# Reshaping a nanobody loop against a PqqD family protein

The target was a PqqD family protein from Bacillota, and the sequence used may represent a single domain of it.

Target sequence: MKKNNNVISENYLERKPARPEGISWSADENGIVTLDIENTGAFNRIAQKLLKKPKVTHIHLDEIGSFVWPLLDGEKNIIELGKEVEKHFGEKANPLYERLAKYFQILDSYHFVEWK

Starting nanobody (VHH) sequence: DVQLVESGGGLVQPGGSLRLSCAYSGSTDAIDVIDWYRQAPGKERELVAGIGLRPYLYADSTNYADSVKGRFTISRDSAKNTVYLQMNSLKPEDTAVYYCNANVYLPGLTIEYWGQGTQVTVSS

Predicted complex (target, then binder):
């Protein structure tokens, strides 16, 4: 079994996530967020012309992730974001910081978040 | 990243058969579900059939739109990283662009990928 969660630490939760400028997003009537990621690199543009590759990948966030996404301003750290999540969702968010750390680890691995 | 490439579309007479292929590549171990959608001119895109690629049960699970049950069969060949849609007893109403769609389920989010589409035309 591979272990890749050695970054879940006190220092990790003090990091300040921000939304990258190049990611379009929208929320539906229930607040559920979809990110639209354009496939825009030079290789992807060539592939789009030759292979008709789709221009956009859609990322559908869950209820908690959708709540958090608009709050990512590069000023709040993950601990502060967690307090807002707990205030809104209560026990539904448990285990709170484990879930938040995993959320940001996944976003980071796909380059959907910047760190300030 | 996941890439999807459809093939196998074409022109066929009513009652005929076609087999569509969806070749998937890239981070293929991450794909949870592959679906076929279709979109006829002037209509909304609709789900046709789906197949689970990561069943934590005993076998791949499949589902079908009512309009195609008994005529269409979705299957996969994991050695070839390909999902198939066998379409039998084709009707003019089946005329559409058919799209392959892949979903990656992650904690807190779902990533959705689309192929480019392949045209199926059923004409007498």
């Amino acid at each position: 079994m591979k272990k890749n969660n050695n970054v879940i630490s006190e220092n990790y939760l003090e990091r300040k996530p921000a939304r990258p400028e190049g990611i379009s997003w929208s929320a539906d009537e229930n607040g559920i967020v979809t990110l639209d990621i354009e496939n825009t690199g030079a290789f992807n543009r060539i592939a789009q012309k030759l292979l008709k590759k789709p221009k956009v990948t859609h990322i559908h966030l869950d209820e908690i992730g959708s709540f958090v996404w608009p709050l990512l301003d590069g000023e709040k750290n993950i601990i502060e974001l967690g307090k807002e999540v707990e205030k809104h969702f209560g026990e539904k968010a448990n285990p709170l910081y484990e879930r938040l750390a995993k959320y940001f680890q996944i976003l980071d691995s796909y380059h959907f978040v910047e760190w300030k | 990243d996941v890439q999807l490439v459809e093939s196998g579309g074409g022109l066929v007479q009513p009652g005929g058969s076609l087999r569509l292929s969806c070749a998937y590549s890239g981070s293929t171990d991450a794909i949870d579900v592959i679906d076929w959608y279709r979109q006829a001119p002037g209509k909304e895109r609709e789900l046709v059939a789906g197949i689970g690629l990561r069943p934590y049960l005993y076998a791949d699970s499949t589902n079908y739109a009512d309009s195609v049950k008994g005529r269409f069969t979705i299957s996969r060949d994991s050695a070839k990283n390909t999902v198939y849609l066998q379409m039998n007893s084709l009707k003019p109403e089946d005329t559409a662009v058919y799209y392959c769609n892949a979903n990656v389920y992650l904690p807190g989010l779902t990533i959705e990928y689309w192929g480019q589409g392949t045209q199926v035309t059923v004409s007498s």

The site on the target had two parts: a strand from K55 to L61, flanked by loop residues K53, P54 and D62, and a helical face bearing K102, Y103, I106, L107 and Y110. Numbering is sequential along each chain and follows no antibody scheme.

Each round made substitutions in the parent, the best binder so far, and compared the variant with it. All structures and outcomes were computed rather than measured, so they may be mistaken. The starting nanobody could not be placed on the target with confidence.

## The binder's CDR3 loop

Round 1 changed L to F at position 106 and I to M at position 111, both in CDR3. The predicted interface was likely worse than the parent's. Both substitutions preserved hydrophobic character, but neither design had a reliable pose, so contacts could not explain the result.

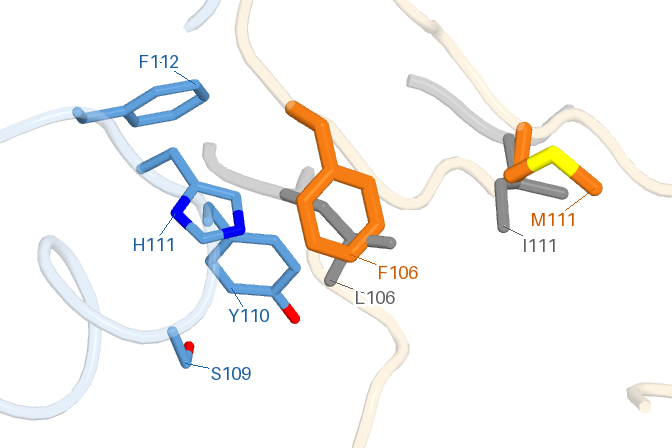
L to F at 106 and I to M at 111 near target S109, Y110, H111 and F112, with the old binder laid onto the new pose (old side chains gray, new ones orange, target residues blue). The close-ups each come from a single predicted structure, whose polar contacts are dashed; the text follows the consensus of the predictions, so the two can differ.

Round 2 changed P to R at position 107 and Y to R at position 113. For predicted binding, the pair was detrimental. It replaced a rigid proline and an aromatic ring with two flexible, positively charged side chains, though the placement remained too uncertain to show what either did.

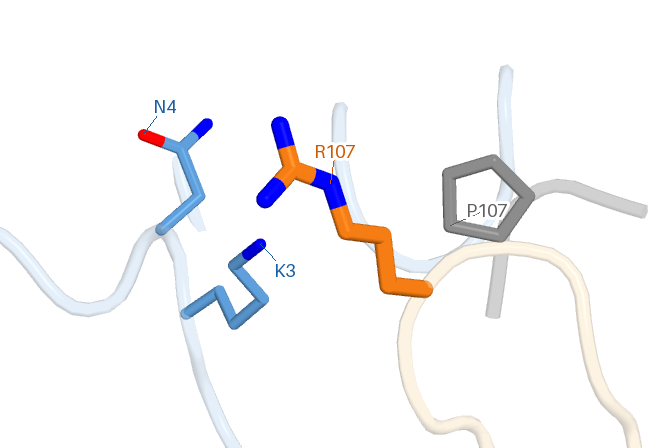
P to R at 107 near target K3 and N4, with the old binder laid onto the new pose.

Round 3 combined L to F at position 106 with L to K at position 109. This variant was dropped, as it was expected to bind less well. The lysine put a charge in place of a hydrophobic group, but again there were no trustworthy contacts to interpret. The starting design remained the parent.

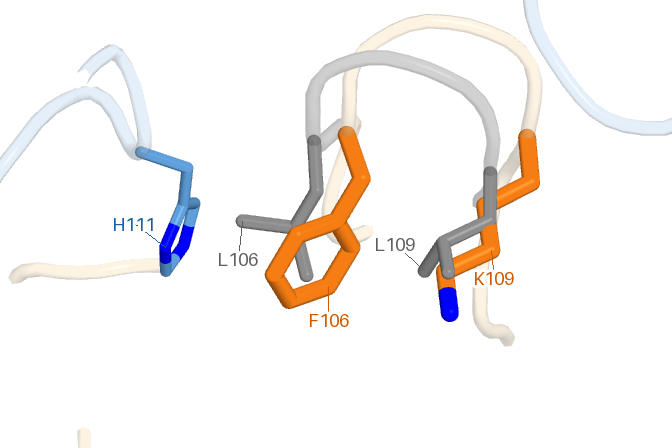
L to F at 106 and L to K at 109 near target H111, with the old binder laid onto the new pose.

Round 4 changed L to M at position 109 and Y to M at position 113. The modelled interface was likely far better than the parent's, and both substitutions were carried forward. The binder now had a defined pose. Its M109 nestled among target I59, L61, Y103, I106 and L107, a hydrophobic pocket between strand and helix, while its M113 lay against target K55 and T57.

Methionine is longer than leucine and unbranched, so it may have reached into that pocket more easily. Because the two methionines arrived together, however, neither could take the credit alone.

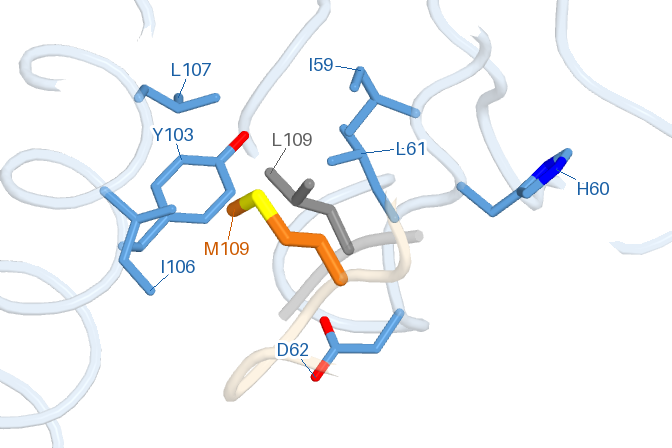
L to M at 109 among target I59, L61, Y103, I106 and L107.

## The helical face and the neighbouring strand

Round 5 changed L to F at position 106 and T to I at position 110. The pair was beneficial for predicted binding, and this variant became the parent. Binder F106 rested on target I106 and Y110, as the leucine had. Binder I110 likewise kept the threonine's packing and backbone hydrogen bond with target H60. An aromatic ring and a more hydrophobic branched side chain may have covered these same surfaces better.

Contacts also shifted nearby. Binder I111 reached target V56, and binder E112 gained hydrogen bonds to target T57, including one between backbones, while losing its bond to target H60. Binder D29 lost a hydrogen bond to target Y110. The gain could therefore also have reflected closer pairing along the strand.

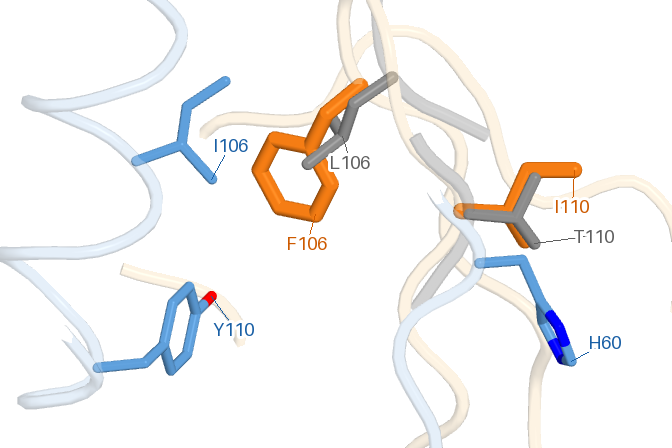
L to F at 106 and T to I at 110 beside target H60, I106 and Y110.

## The pocket and its rim

Round 6 changed M to I at position 109 and M to F at position 113. The variant was discarded, with much worse predicted binding. In the parent, M109 occupied the pocket and M113 had come to lie on target P54 and Y110, whereas the variant had no dependable placement. Isoleucine branches near the backbone and phenylalanine is bulky and stiff, so either might have fitted poorly where a flexible chain had sat.

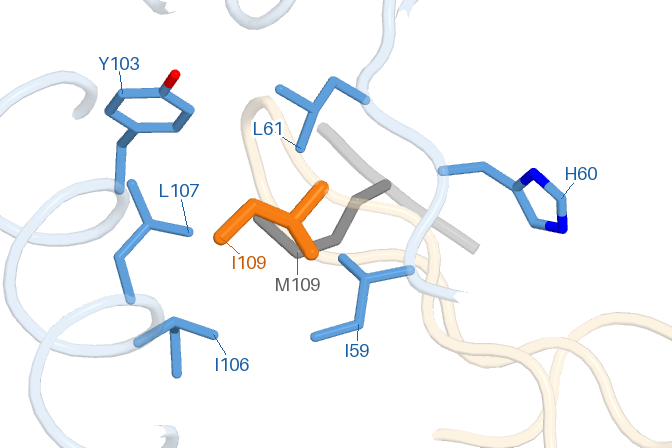
M to I at 109 with target I59, L61, Y103, I106 and L107.

Round 7 changed G to T at position 108 and M to L at position 113. The computed interface was likely far poorer than the parent's. Binder G108 had made a backbone hydrogen bond with target D62, right beside the pocket, and the new pose was uncertain. Glycine can adopt backbone angles that threonine resists, which may have mattered here, although the leucine could also have disturbed packing on target P54 and Y110.

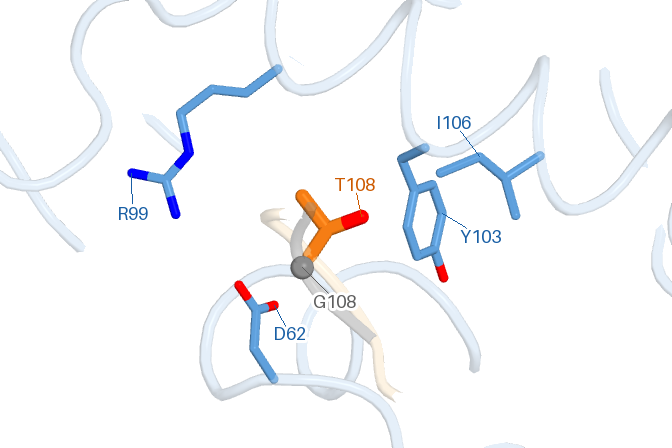
G to T at 108 with target D62, R99, Y103 and I106.

Round 8 changed G to P at position 108, again with M to L at position 113. For modelled binding, this was strongly detrimental, and no clear pose emerged. Proline restricts the backbone and lacks an amide hydrogen, so it could have disrupted the pairing with target D62. Since this round and the previous one shared L113, neither proved that the glycine was essential.

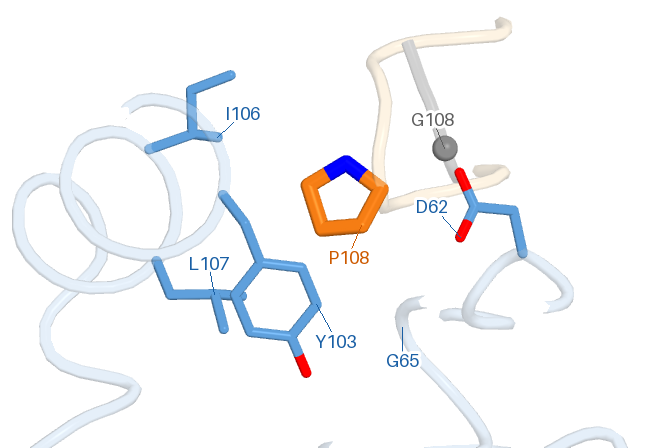
G to P at 108 with target D62, G65, Y103, I106 and L107.

Round 9 changed F to L at position 106 and M to L at position 109. This variant was set aside, being predicted to bind far more weakly. The parent's contacts on the helix and in the pocket gave way to an unresolved placement. Binder L106 had been compatible with a defined pose in round 4, so suspicion fell more on the loss of M109, though that substitution was not tested alone.

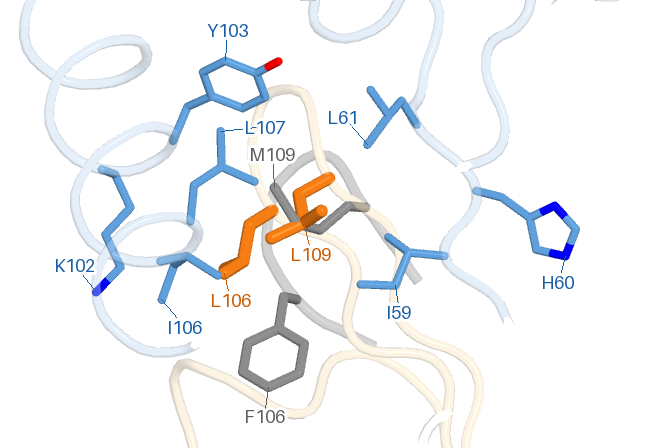
F to L at 106 and M to L at 109 with target I59, L61, K102, Y103, I106 and L107.

## Along the strand and across to the helix

Round 10 changed F to V at position 106 and I to N at position 111. The predicted interface was likely much worse than the parent's. Binder I111 had bridged target V56, I59 and Y110, and binder F106 had covered the adjacent helix, but the variant could not be positioned reliably. A polar amide probably suited that hydrophobic patch poorly, and valine offered less surface than the ring.

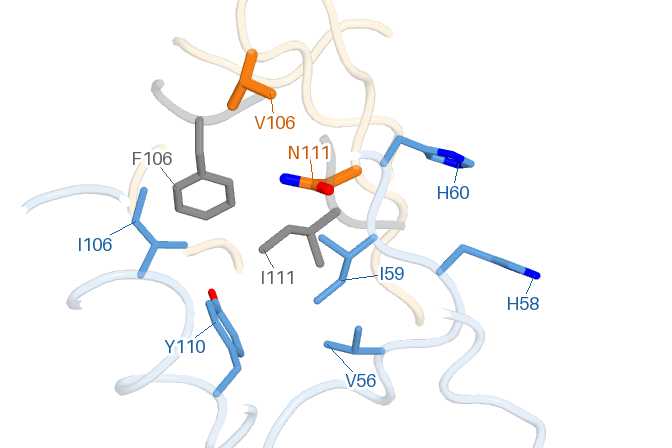
F to V at 106 and I to N at 111, laid onto the parent's pose, with target V56, I59, I106 and Y110.

Round 11 changed G to E at position 108 and I to V at position 111. The pair was very harmful to expected binding and left the pose in doubt. In the parent's arrangement, glutamate would have brought a negative charge near target D62, the glycine's partner. Valine would also have had less reach toward target V56, I59 and Y110. Either effect could have contributed.

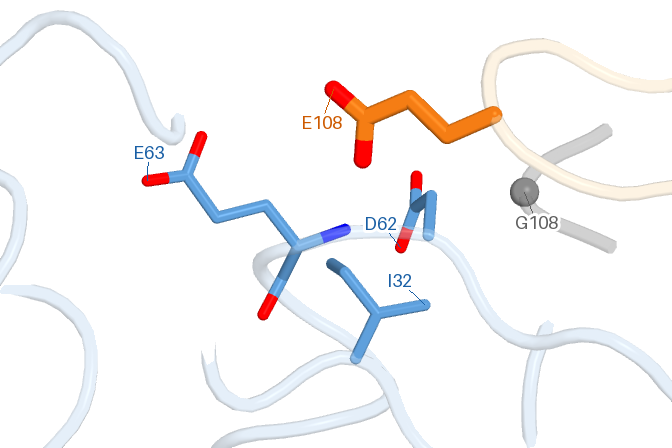
G to E at 108, laid onto the parent's pose, with target I32, D62 and E63.

Round 12 changed I to P at position 111 and E to I at position 112. The variant was rejected for far weaker predicted binding. Binder E112 had paired backbone to backbone with target T57 and H58, made further hydrogen bonds to both and leaned against the histidine. No convincing pose remained. Proline tends to interrupt strands and isoleucine has no polar side-chain atoms, so both plausibly undermined this pairing.

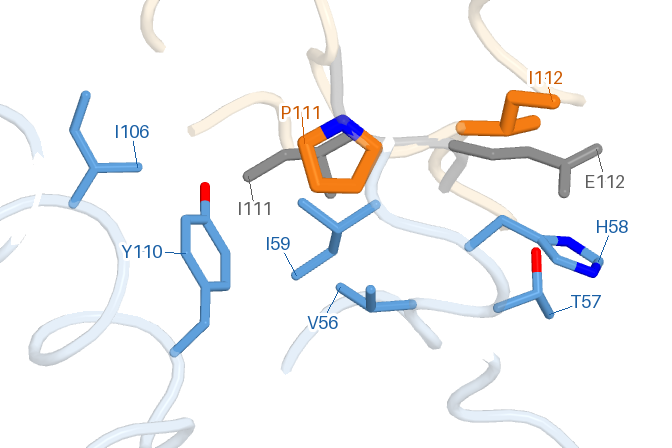
I to P at 111 and E to I at 112, laid onto the parent's pose, with target V56, T57, H58, I59 and Y110.

Round 13 changed I to S at position 110 and E to N at position 112. The modelled interface likely fell far short of the parent's. The old residues had held target H60, T57 and H58, while the new ones had no dependable contacts. Serine and asparagine can still form backbone hydrogen bonds, so their shorter reach, or a weaker tendency to form a strand, may have been the difficulty.

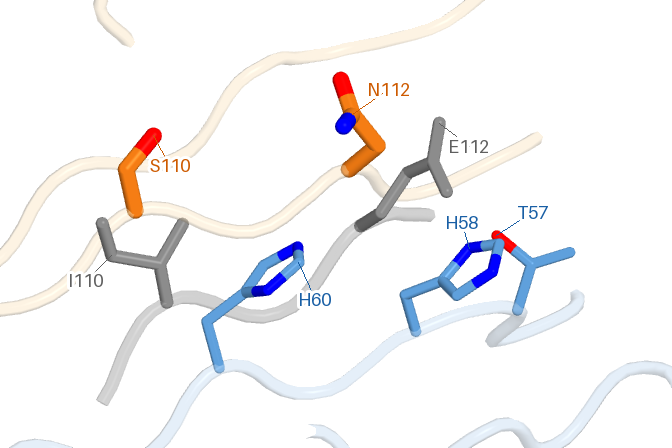
I to S at 110 and E to N at 112, laid onto the parent's pose, with target T57, H58 and H60.

Round 14 changed F to P at position 106 and I to V at position 111. As far as computed binding went, this was highly detrimental, and the placement became uncertain. Both original side chains had touched target Y110. Shrinking them together probably removed hydrophobic cover there, and proline may also have bent the loop.

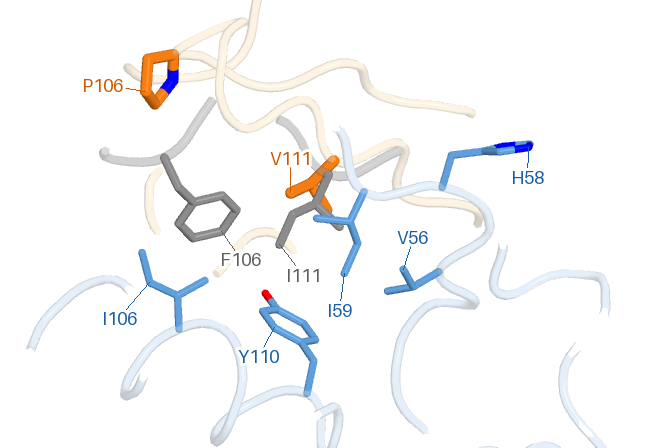
F to P at 106 and I to V at 111, laid onto the parent's pose, with target V56, I59, I106 and Y110.

Round 15 changed F to R at position 106 and G to A at position 108. The variant was dropped, as it was expected to bind much worse. It had no well-defined pose. Arginine brought a charge where the ring had met target I106 and Y110, and even alanine's methyl group might have strained the backbone beside target D62. The round 5 design remained the parent.

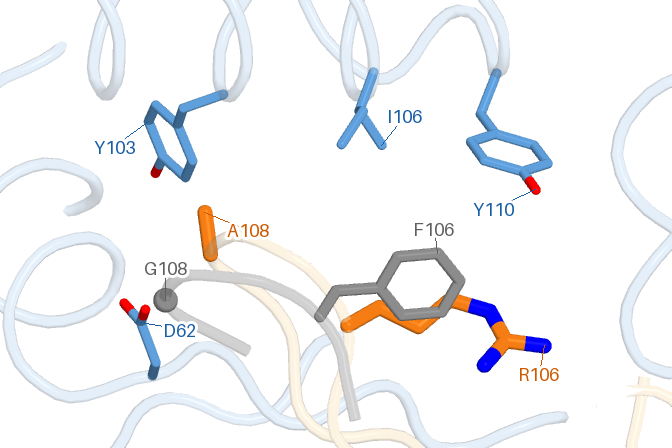
F to R at 106 and G to A at 108 with target D62, Y103, I106 and Y110.

## CDR1 and the patch around target V56

Round 16 changed D to Y at position 29, in CDR1, and I to M at position 111. The predicted interface was likely better than the parent's, and both substitutions were kept. Binder D29 had lacked any consistent target contact in the parent, whereas Y29 just grazed target I106. Binder M111 retained the isoleucine's partners, target V56, I59 and Y110, and binder M113 gained contact with target V56.

A flexible methionine may have let the loop settle more snugly, but its effect could not be separated from the tyrosine's. The same substitution had belonged to a losing pair in round 1, a reminder that such a result need not rule out either member.

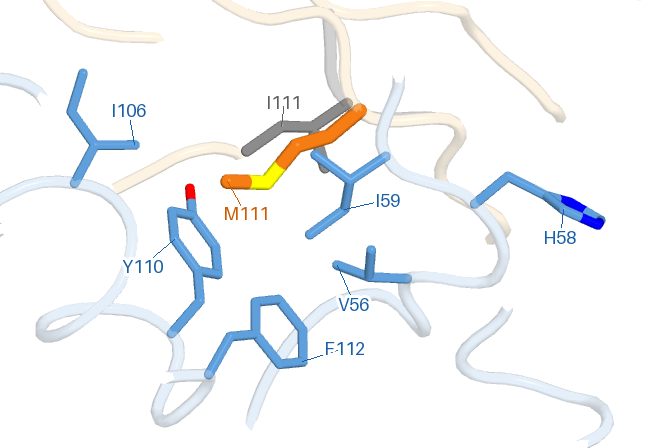
I to M at 111 with target V56, H58, I59, I106, Y110 and F112.

Round 17 changed Y to R at position 29 and M to A at position 111. The pair was severely detrimental to predicted binding, so the parent stood. The variant could not be placed with confidence. Alanine was presumably too short to span target V56, I59 and Y110, while arginine added a charge where tyrosine had brushed target I106.

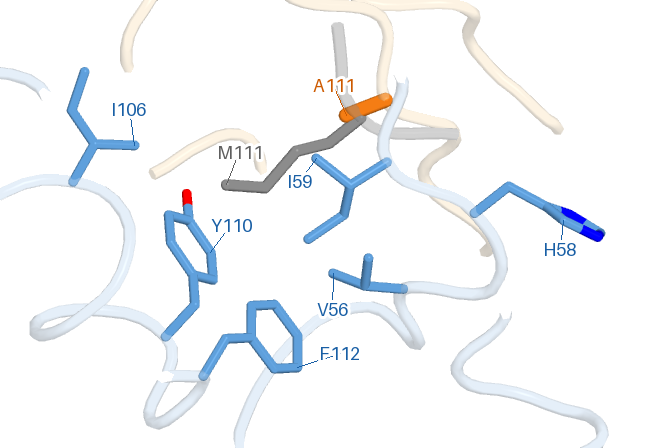
M to A at 111, laid onto the parent's pose, with target V56, I59, I106 and Y110.

## The whole interface

The best design came from round 16 and was predicted to bind far better than the start, with moderate confidence in its modelled interface. Its new residues were Y29, F106, M109, I110, M111 and M113.

Final sequence: DVQLVESGGGLVQPGGSLRLSCAYSGSTYAIDVIDWYRQAPGKERELVAGIGLRPYLYADSTNYADSVKGRFTISRDSAKNTVYLQMNSLKPEDTAVYYCNANVYFPGMIMEMWGQGTQVTVSS

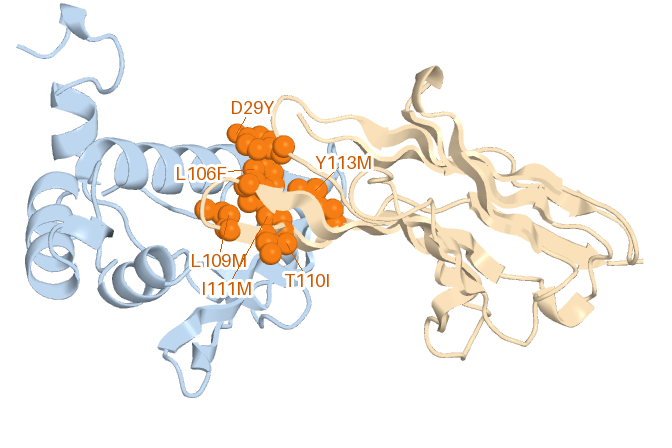
The final complex, with the target pale blue, the binder pale orange and side chains that differ from the start shown as orange spheres.

The predictions favored a CDR3 that ran alongside the target's strand. Binder G108, I110, E112 and framework W114 made backbone hydrogen bonds along target D62, H60, H58, T57 and K55. This arrangement appeared to suit glycine at 108, a branched, strand-forming residue at 110 and a long hydrogen-bonding side chain at 112.

They also favored flexible hydrophobic side chains between those positions: M109 in the pocket, M111 across target V56, I59 and Y110, and M113 against target P54, V56 and Y110. An aromatic binder residue at 106 covered the helix together with binder P107, and framework L4 met target P54.

Because substitutions came in pairs, each preference remained an inference. With that caution, the predictions argued against replacing the binder's G108, putting branched or aromatic residues in place of M109 or M113, shortening positions 110 to 112, or introducing proline or polar side chains at 106 and 111.